Interviewer: The target is the molybdopterin synthase sulfur carrier subunit from Actinomycetota, possibly one domain of it: MQISYYAGAADAAGLETEQLDADQLTVTELIGMLGTLHDGLAPVLTRCSLLVDGQRVDDPEELISAGSRIDVLPPFAGG

The starting minibinder is: QSLFERLSREEQIEYLVSIGQQFASSPEEARRIRRAIETAYDINEDVRDAERLAMEIIRRFARRAQ

In silico complex, binder last:
């Protein structure tokens, strides 16, 4: 699955995109994995919306396919 | 005050979607761009912050199209 981070999530992750070589995950499992991979990202993820292949997902138990494209969208932290 | 800032929320979304979708390489990517811009306006109460996030989304897809 490919992860794209925007705005404050990209700042916290330290990169704009990454490829995860992972099997099918729940939303909760994905969030936990991303927070473990990148110091400082976990608290930002609590404020983010996730799009899975262009569909917003809010159910923590929803399954995400290994080939999915994920967009991580925080509220904008501008002035 | 710009002409864009005088548009309604919905008009701003459709304008930015029309720009962003010029960089879509497939119908799936076009849907992804639209939903990302719509989400940017949903999660930001201030339309200026929503626009800033939507523009970042558009710029990201524009860079990949080159």
């Amino acid at each position: 699955m490919q992860i794209s981070y925007y705005a404050g999530a990209a700042d916290a992750a330290g990169l704009e995109t990454e490829q995860l070589d992972a099997d099918q995950l729940t939303v909760t499992e994905l969030i936990g994995m991303l927070g473990t991979l990148h110091d400082g990202l976990a608290p930002v993820l609590t404020r983010c919306s996730l799009l899975v292949d262009g569909q917003r997902v809010d159910d923590p138990e929803e399954l995400i396919s290994a080939g999915s494209r994920i967009d991580v969208l925080p509220p904008f932290a501008g002035g | 005050q710009s002409l864009f800032e005088r548009l309604s929320r919905e008009e701003q979304i459709e304008y930015l979607v029309s720009i962003g979708q010029q960089f879509a390489s497939s119908p799936e990517e076009a849907r992804r761009i639209r939903r990302a811009i719509e989400t940017a306006y949903d999660i930001n109460e201030d339309v200026r912050d929503a626009e800033r996030l939507a523009m970042e989304i558009i710029r990201r897809f524009a860079r990949r199209a080159q």

Designer: Every structure and outcome here is a computed prediction, unconfirmed by experiment.

Interviewer: The first trial mutates the binder's arginine 35 to leucine, aspartate 42 to alanine, aspartate 49 to glutamate and arginine 60 to lysine. Is the predicted effect on affinity positive, negative or null?

Designer: Strongly negative. In the starting design, our incumbent, Asp42 and Arg60 form salt bridges with target Arg56 and Glu16, while Arg35 and Asp49 touch target Gly54 and Phe76. Alanine cannot keep a salt bridge, but the variant has no reliable pose to show which mutation matters.

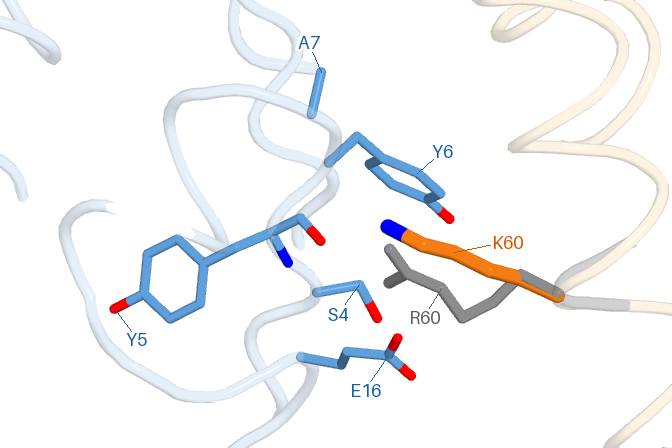
Arginine 60 to lysine, overlaid on the incumbent's pose near target Tyr5, Tyr6 and Glu16, with the old side chain gray, the new orange and target residues blue. Here and below, any dashes link polar atoms that lie close in one sampled model; some don't hold up in repeat predictions, and the text doesn't count them.

Interviewer: Do arginine 35 to histidine and isoleucine 57 to glycine favour or disfavour binding?

Designer: They strongly disfavour predicted binding, leaving the pose uncertain. Ile57, in the binder's third helix, rests against target Tyr6 and Leu73. Glycine removes that hydrophobic side chain and may loosen the helix, though His35 could also contribute.

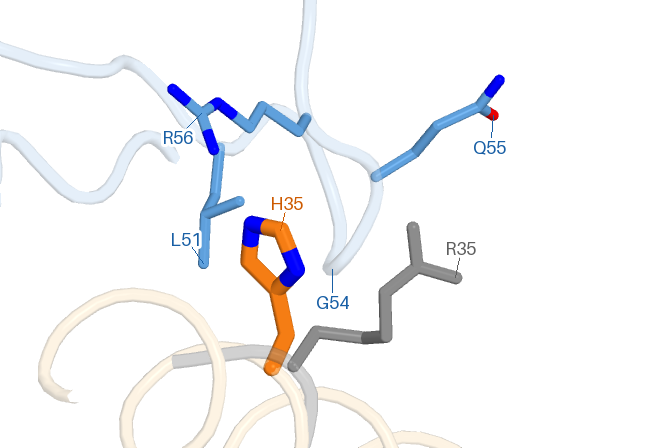
Arginine 35 to histidine, overlaid on the incumbent's pose near target Gly54 and Arg56.

Interviewer: Should alanine 36 to proline, isoleucine 43 to phenylalanine and isoleucine 57 to tyrosine bind worse than the incumbent?

Designer: Yes, far worse in the prediction. Both isoleucines lie against target Leu73, which Ala36 grazes. The binder now sits differently, with none of these positions in lasting contact. Proline may distort the second helix, and the rings may be too bulky.

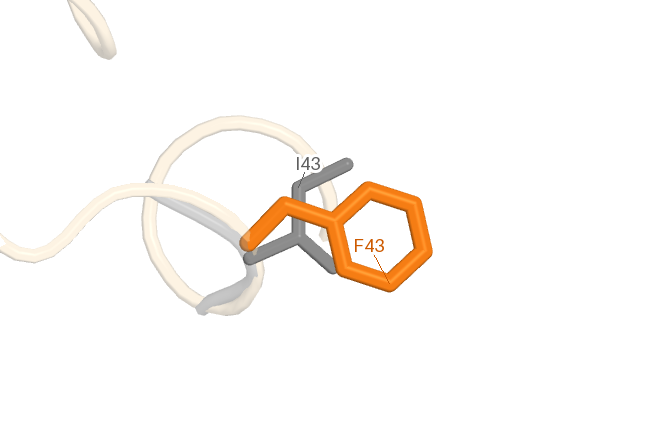
Isoleucine 43 to phenylalanine, with the old binder overlaid on the new pose and no target residue nearby.

Interviewer: True or false: asparagine 44 to phenylalanine with arginine 52 to proline binds less tightly.

Designer: True, as modelled. The binder's loop residue Asn44 hydrogen-bonds to the backbone of target Phe76. Phe44 touches Phe76 and Ala77 but cannot make that bond. Positions 49 and 52 both lose Phe76, perhaps because proline disturbs the third helix.

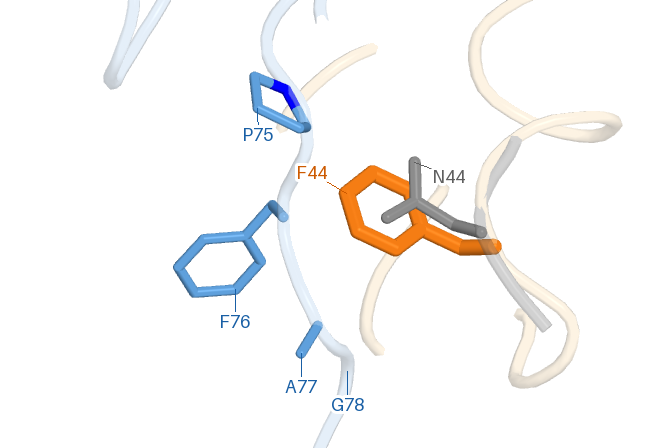
Asparagine 44 to phenylalanine beside target Pro75, Phe76 and Ala77.

Interviewer: What is the effect of arginine 32 to glutamine, arginine 52 to leucine and arginine 60 to lysine?

Designer: Very negative for predicted affinity, with no dependable pose. The incumbent's Arg32 pairs with target Asp71, despite the like charge of target Arg69 nearby. Neutral glutamine cannot form that salt bridge, which is one possible cause.

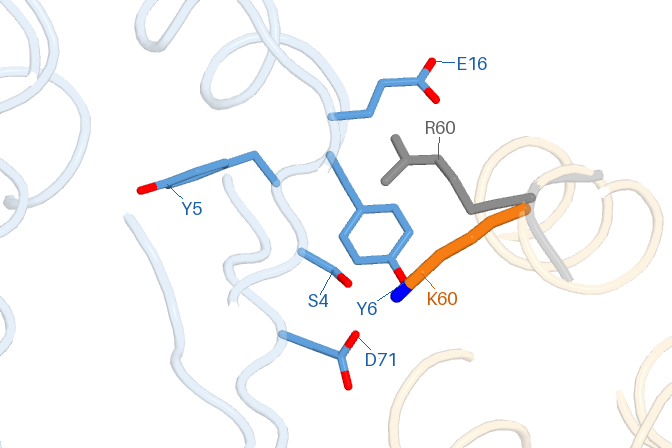
Arginine 60 to lysine, overlaid on the incumbent's pose near target Tyr6 and Glu16.

Interviewer: Comment on arginine 32 to lysine, arginine 35 to tyrosine, arginine 60 to lysine and arginine 64 to glutamate.

Designer: They heavily disfavour modelled binding, and the placement is unresolved. The lysines keep their charge but lack arginine's broad hydrogen-bonding group. Glu64 replaces a hydrogen-bond donor to target Ser4 with an acid, which may not suit the region around target Glu16.

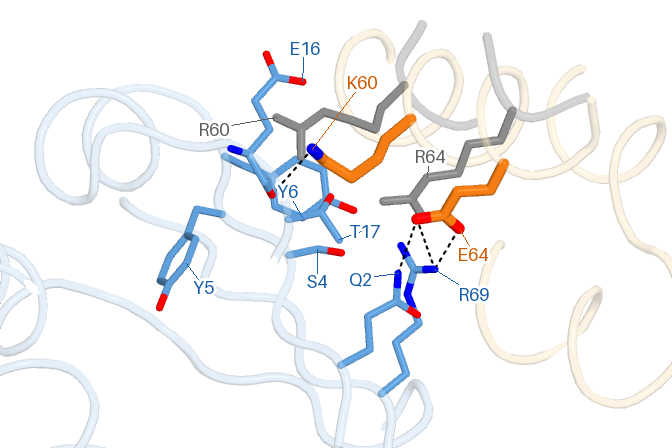
Arginine 60 to lysine and arginine 64 to glutamate near target Ser4, Tyr6 and Glu16.

Interviewer: Should isoleucine 43 to phenylalanine with arginine 60 to valine bind worse?

Designer: Yes, much worse is expected, again without a trustworthy pose. Ile43 fits against target Leu73 and Pro75, where a ring may crowd. Valine cannot reproduce Arg60's salt bridge or its hydrogen bonds to the backbone of target Tyr5 and Glu16.

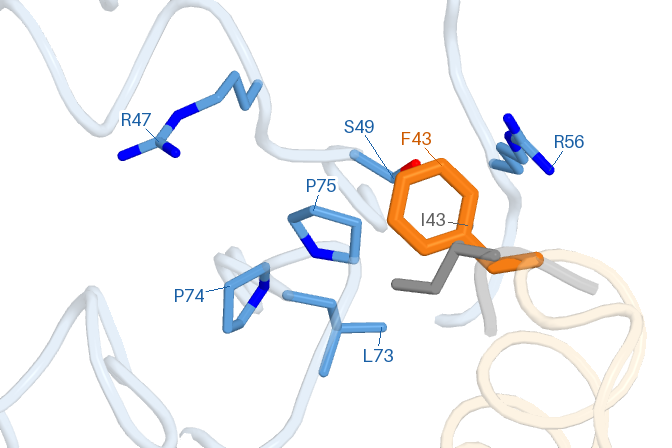
Isoleucine 43 to phenylalanine near target Leu73, Pro74 and Pro75.

Interviewer: True or false: arginine 31 to lysine, leucine 53 to isoleucine, isoleucine 57 to leucine and arginine 60 to lysine weaken binding.

Designer: True, predicted binding falls sharply and no pose is convincing. Arg31 has no persistent contact, but Leu53 meets target Phe76, and positions 57 and 60 share target Tyr6. These conservative swaps suggest that shape matters alongside charge and hydrophobicity.

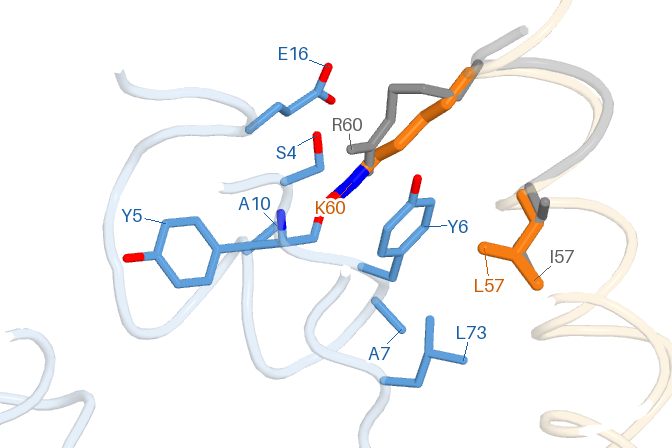
Arginine 60 to lysine and isoleucine 57 to leucine near target Tyr6, Glu16 and Leu73.

Interviewer: Is the effect of aspartate 42 to serine and aspartate 49 to serine positive, negative or null?

Designer: Negative, by prediction. Ser42 trades the salt bridge to target Arg56 for a hydrogen bond, and binder Thr39 loses that arginine. Ser49 only brushes target Phe76. The serines seem too short or too neutral to replace the acids.

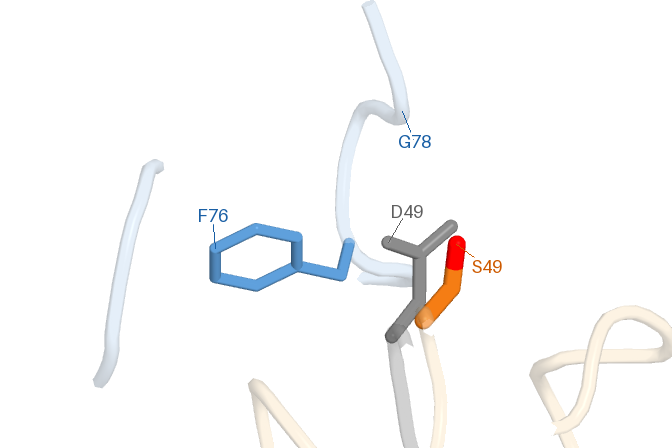
Aspartate 49 to serine near target Phe76 and Gly78.

Interviewer: Do arginine 32 to lysine, leucine 53 to methionine, glutamate 56 to arginine and isoleucine 57 to arginine favour binding?

Designer: They greatly disfavour it in the prediction. The binder shifts and these positions all lose their hold, including Glu56's hydrogen bond to the backbone of target Ala7. Placing charged Arg57 against target Tyr6 and Leu73 is plausibly costly.

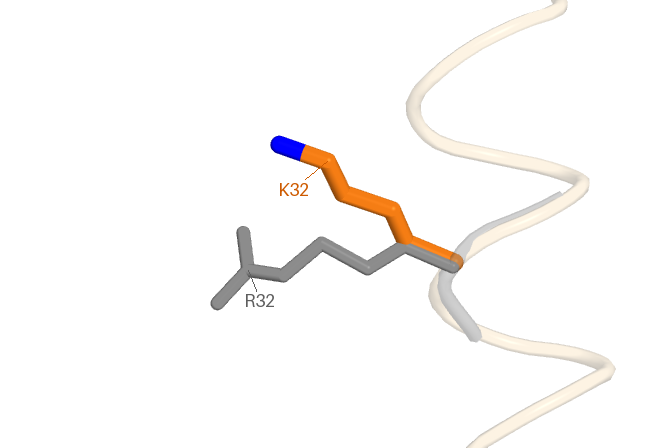
Arginine 32 to lysine, with the old binder overlaid on the new pose and no target residue nearby.

Interviewer: Should arginine 9 to lysine, serine 25 to alanine and glutamate 28 to alanine bind worse?

Designer: No, they are predicted to bind better, and this becomes the incumbent. None steadily touches the target, before or after. Binder Glu56 gains contact with target Tyr6, but the contacts do not really explain the improvement.

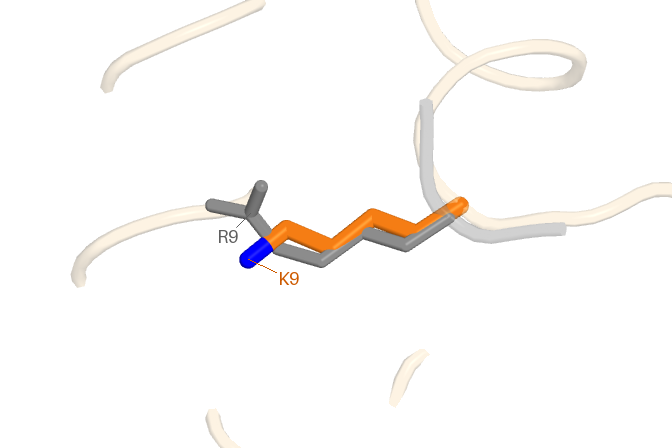
Arginine 9 to lysine, with no target residue nearby.

Interviewer: True or false: arginine 32 to lysine, arginine 35 to isoleucine, arginine 52 to asparagine and leucine 53 to lysine weaken binding.

Designer: True, modelled binding is far weaker and the pose unreliable. The incumbent's Arg32 and Arg35 cover target Gly54, while Arg52 and Leu53 meet target Phe76. Lys53 would bring charge to that hydrophobic patch, though both regions change together.

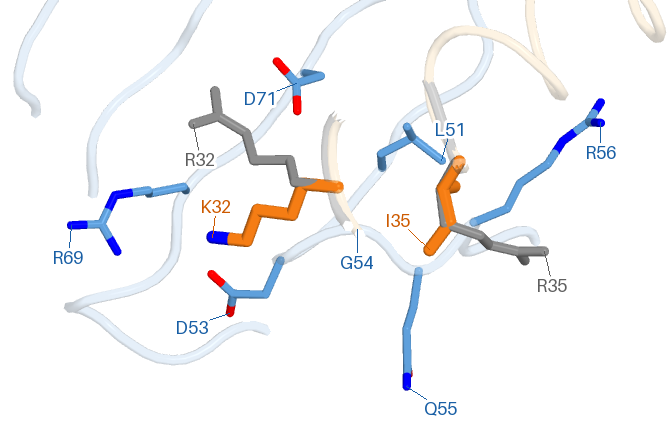
Arginine 32 to lysine and arginine 35 to isoleucine, overlaid on the incumbent's pose near target Gly54 and Asp71.

Interviewer: What is the effect of aspartate 42 to asparagine, aspartate 49 to asparagine and isoleucine 57 to tyrosine?

Designer: Strongly negative, as computed, with no credible pose. Asn42 lacks the charge to pair with target Arg56, and Tyr57 may again be too large beside target Tyr6 and Leu73.

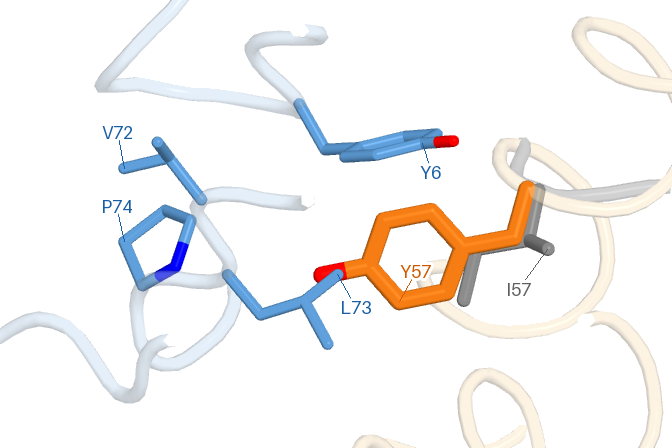
Isoleucine 57 to tyrosine, overlaid on the incumbent's pose near target Tyr6 and Leu73.

Interviewer: Comment on glutamate 10 to alanine with alanine 36 to methionine.

Designer: They favour predicted binding, and both carry forward. Ala36 only skims target Leu51 and Leu73, whereas Met36 packs against both, plus Tyr6 and Asp71. Binder Thr39 also gains Leu51, although binder Glu56 loses Tyr6 and its bond to Ala7. Position 10 stays off the interface, so I infer that flexible methionine helps by filling a gap over the target's strands, but it is not tested alone.

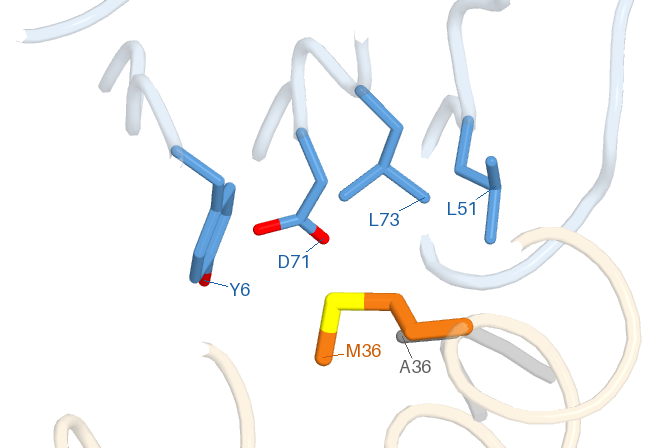
Alanine 36 to methionine among target Tyr6, Leu51, Asp71 and Leu73.

Interviewer: Should arginine 31 to tyrosine, aspartate 42 to glutamate, valine 47 to proline and arginine 59 to glutamate bind worse?

Designer: No, better binding is expected, and all four join the incumbent. Unlike Arg31, Tyr31 lies against target Gly54, whose exposed backbone may suit a flat ring. Binder Arg35 gains a hydrogen bond to that backbone, while Arg32 loses Gly54. Glu42 preserves the salt bridge to target Arg56, and positions 47 and 59 make no lasting contact. The credit belongs to the set.

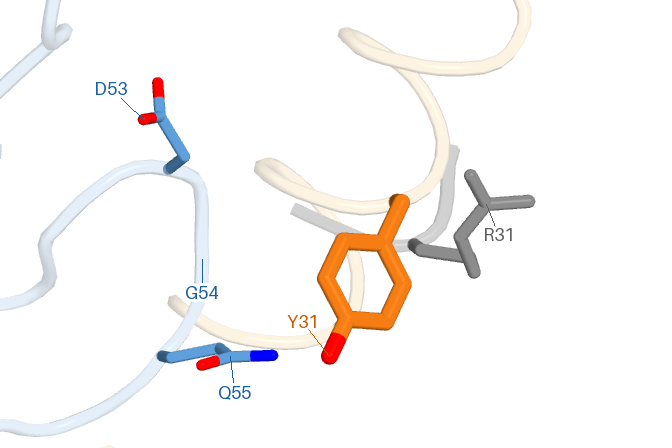
Arginine 31 to tyrosine beside target Asp53, Gly54 and Gln55.

Interviewer: True or false: arginine 32 to asparagine, aspartate 49 to leucine and arginine 60 to asparagine weaken binding.

Designer: True, and by a large predicted margin. Leu49 still touches target Phe76, but Asn32 only hydrogen-bonds to target Asp71, and Asn60 retains just target Tyr6. Losing salt bridges at both positions is a likely cause.

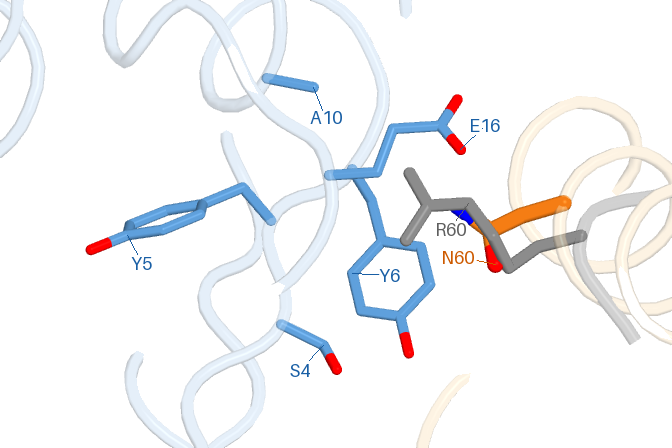
Arginine 60 to asparagine near target Tyr5, Tyr6 and Glu16.

Interviewer: Is the effect of arginine 35 to lysine and phenylalanine 61 to leucine positive, negative or null?

Designer: Negative in the prediction. Lys35 still touches target Gly54 but drops the backbone hydrogen bond. Leu61 loses a faint contact with target Tyr6, and binder Arg64 approaches the like-charged target Arg69. Any of these could contribute.

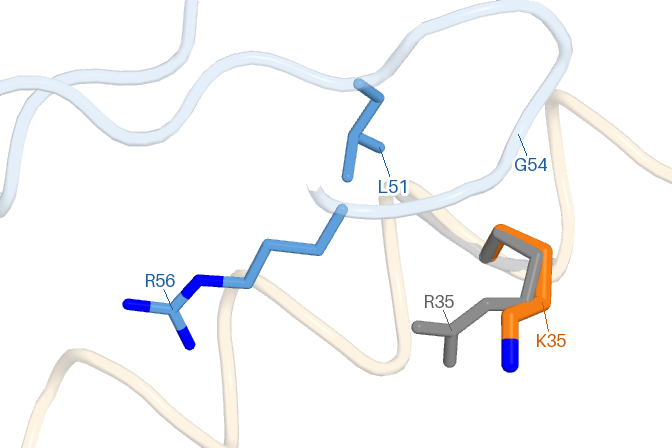
Arginine 35 to lysine near target Leu51, Gly54 and Arg56.

Interviewer: Do arginine 32 to lysine, methionine 36 to leucine, asparagine 44 to glycine and arginine 60 to lysine favour binding?

Designer: They strongly disfavour modelled binding. Leu36 keeps methionine's partners, and Lys32 still pairs with target Asp71 but loses Asp53 and Arg69. Lys60 keeps its backbone bonds without the salt bridge to target Glu16, and Gly44 hardly reaches target Phe76. The losses may add up.

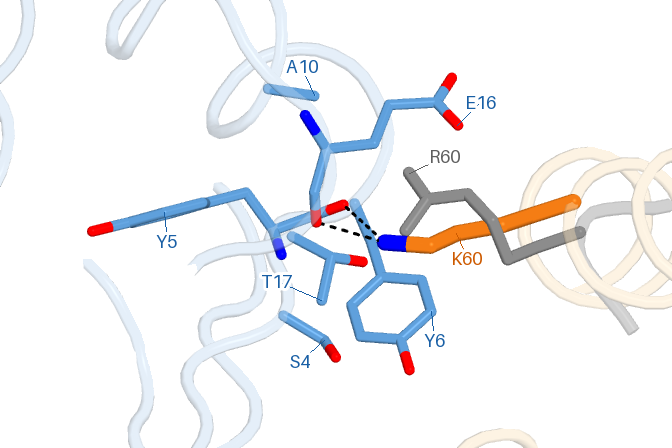
Arginine 60 to lysine near target Tyr5, Tyr6 and Glu16.

Interviewer: Should asparagine 44 to methionine with arginine 60 to histidine bind worse?

Designer: No, about the same is predicted, so the incumbent stays. Met44 loses the backbone bond but touches target Pro75, Phe76 and Ala77, while His60 keeps only target Tyr6. Binder Tyr31, Leu53 and Phe61 gain contacts with target Gln55, Pro74 and Tyr6 respectively, perhaps compensating, though Ile43 and Arg52 lose theirs. So Arg60 is not indispensable.

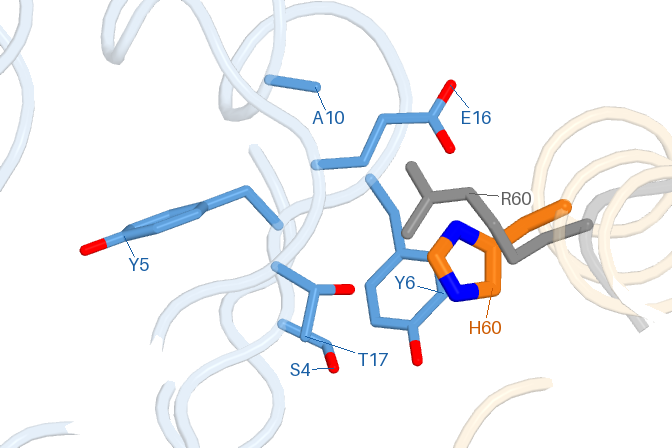
Arginine 60 to histidine near target Tyr5, Tyr6 and Glu16.

Interviewer: Which design is best overall?

Designer: The incumbent, with a confidently modelled interface and far better predicted binding than the start. It carries Lys9, Ala10, Ala25, Ala28, Tyr31, Met36, Glu42, Pro47 and Glu59: QSLFERLSKAEQIEYLVSIGQQFAASPAEAYRIRRMIETAYEINEDPRDAERLAMEIIERFARRAQ

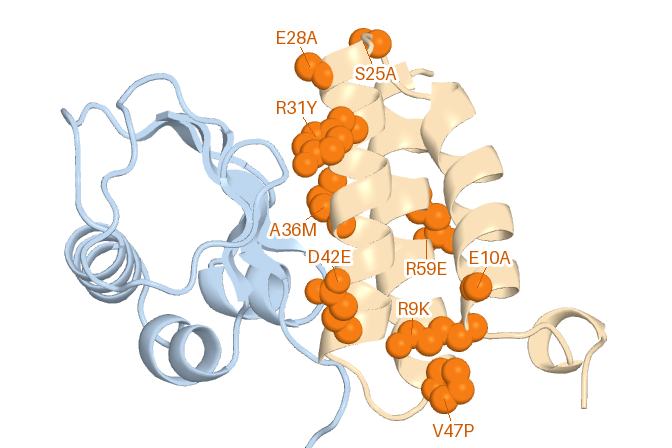
The final complex, with the target pale blue, the binder pale orange and side chains differing from the start as orange spheres.

Interviewer: What does this target want from a binder?

Designer: The predictions favour a hydrophobic centre, with binder Met36, Ile43 and Ile57 over target Tyr6, Leu51, Leu73 and Pro75, and binder Leu53 against Phe76. Around it they favour binder Arg32 facing Asp71, an acid at 42 facing Arg56, and Arg60 and Arg63 facing Glu16. Binder Tyr31 and Arg35 cover target Gly54, and Asn44 bonds to Phe76's backbone.

They disfavour variants with rings at 43 or 57, charge at 53 or 57, proline at 36 or 52, a neutral residue at 42, or lysine replacing the interface arginines. Since every trial combines mutations, these preferences remain inferences.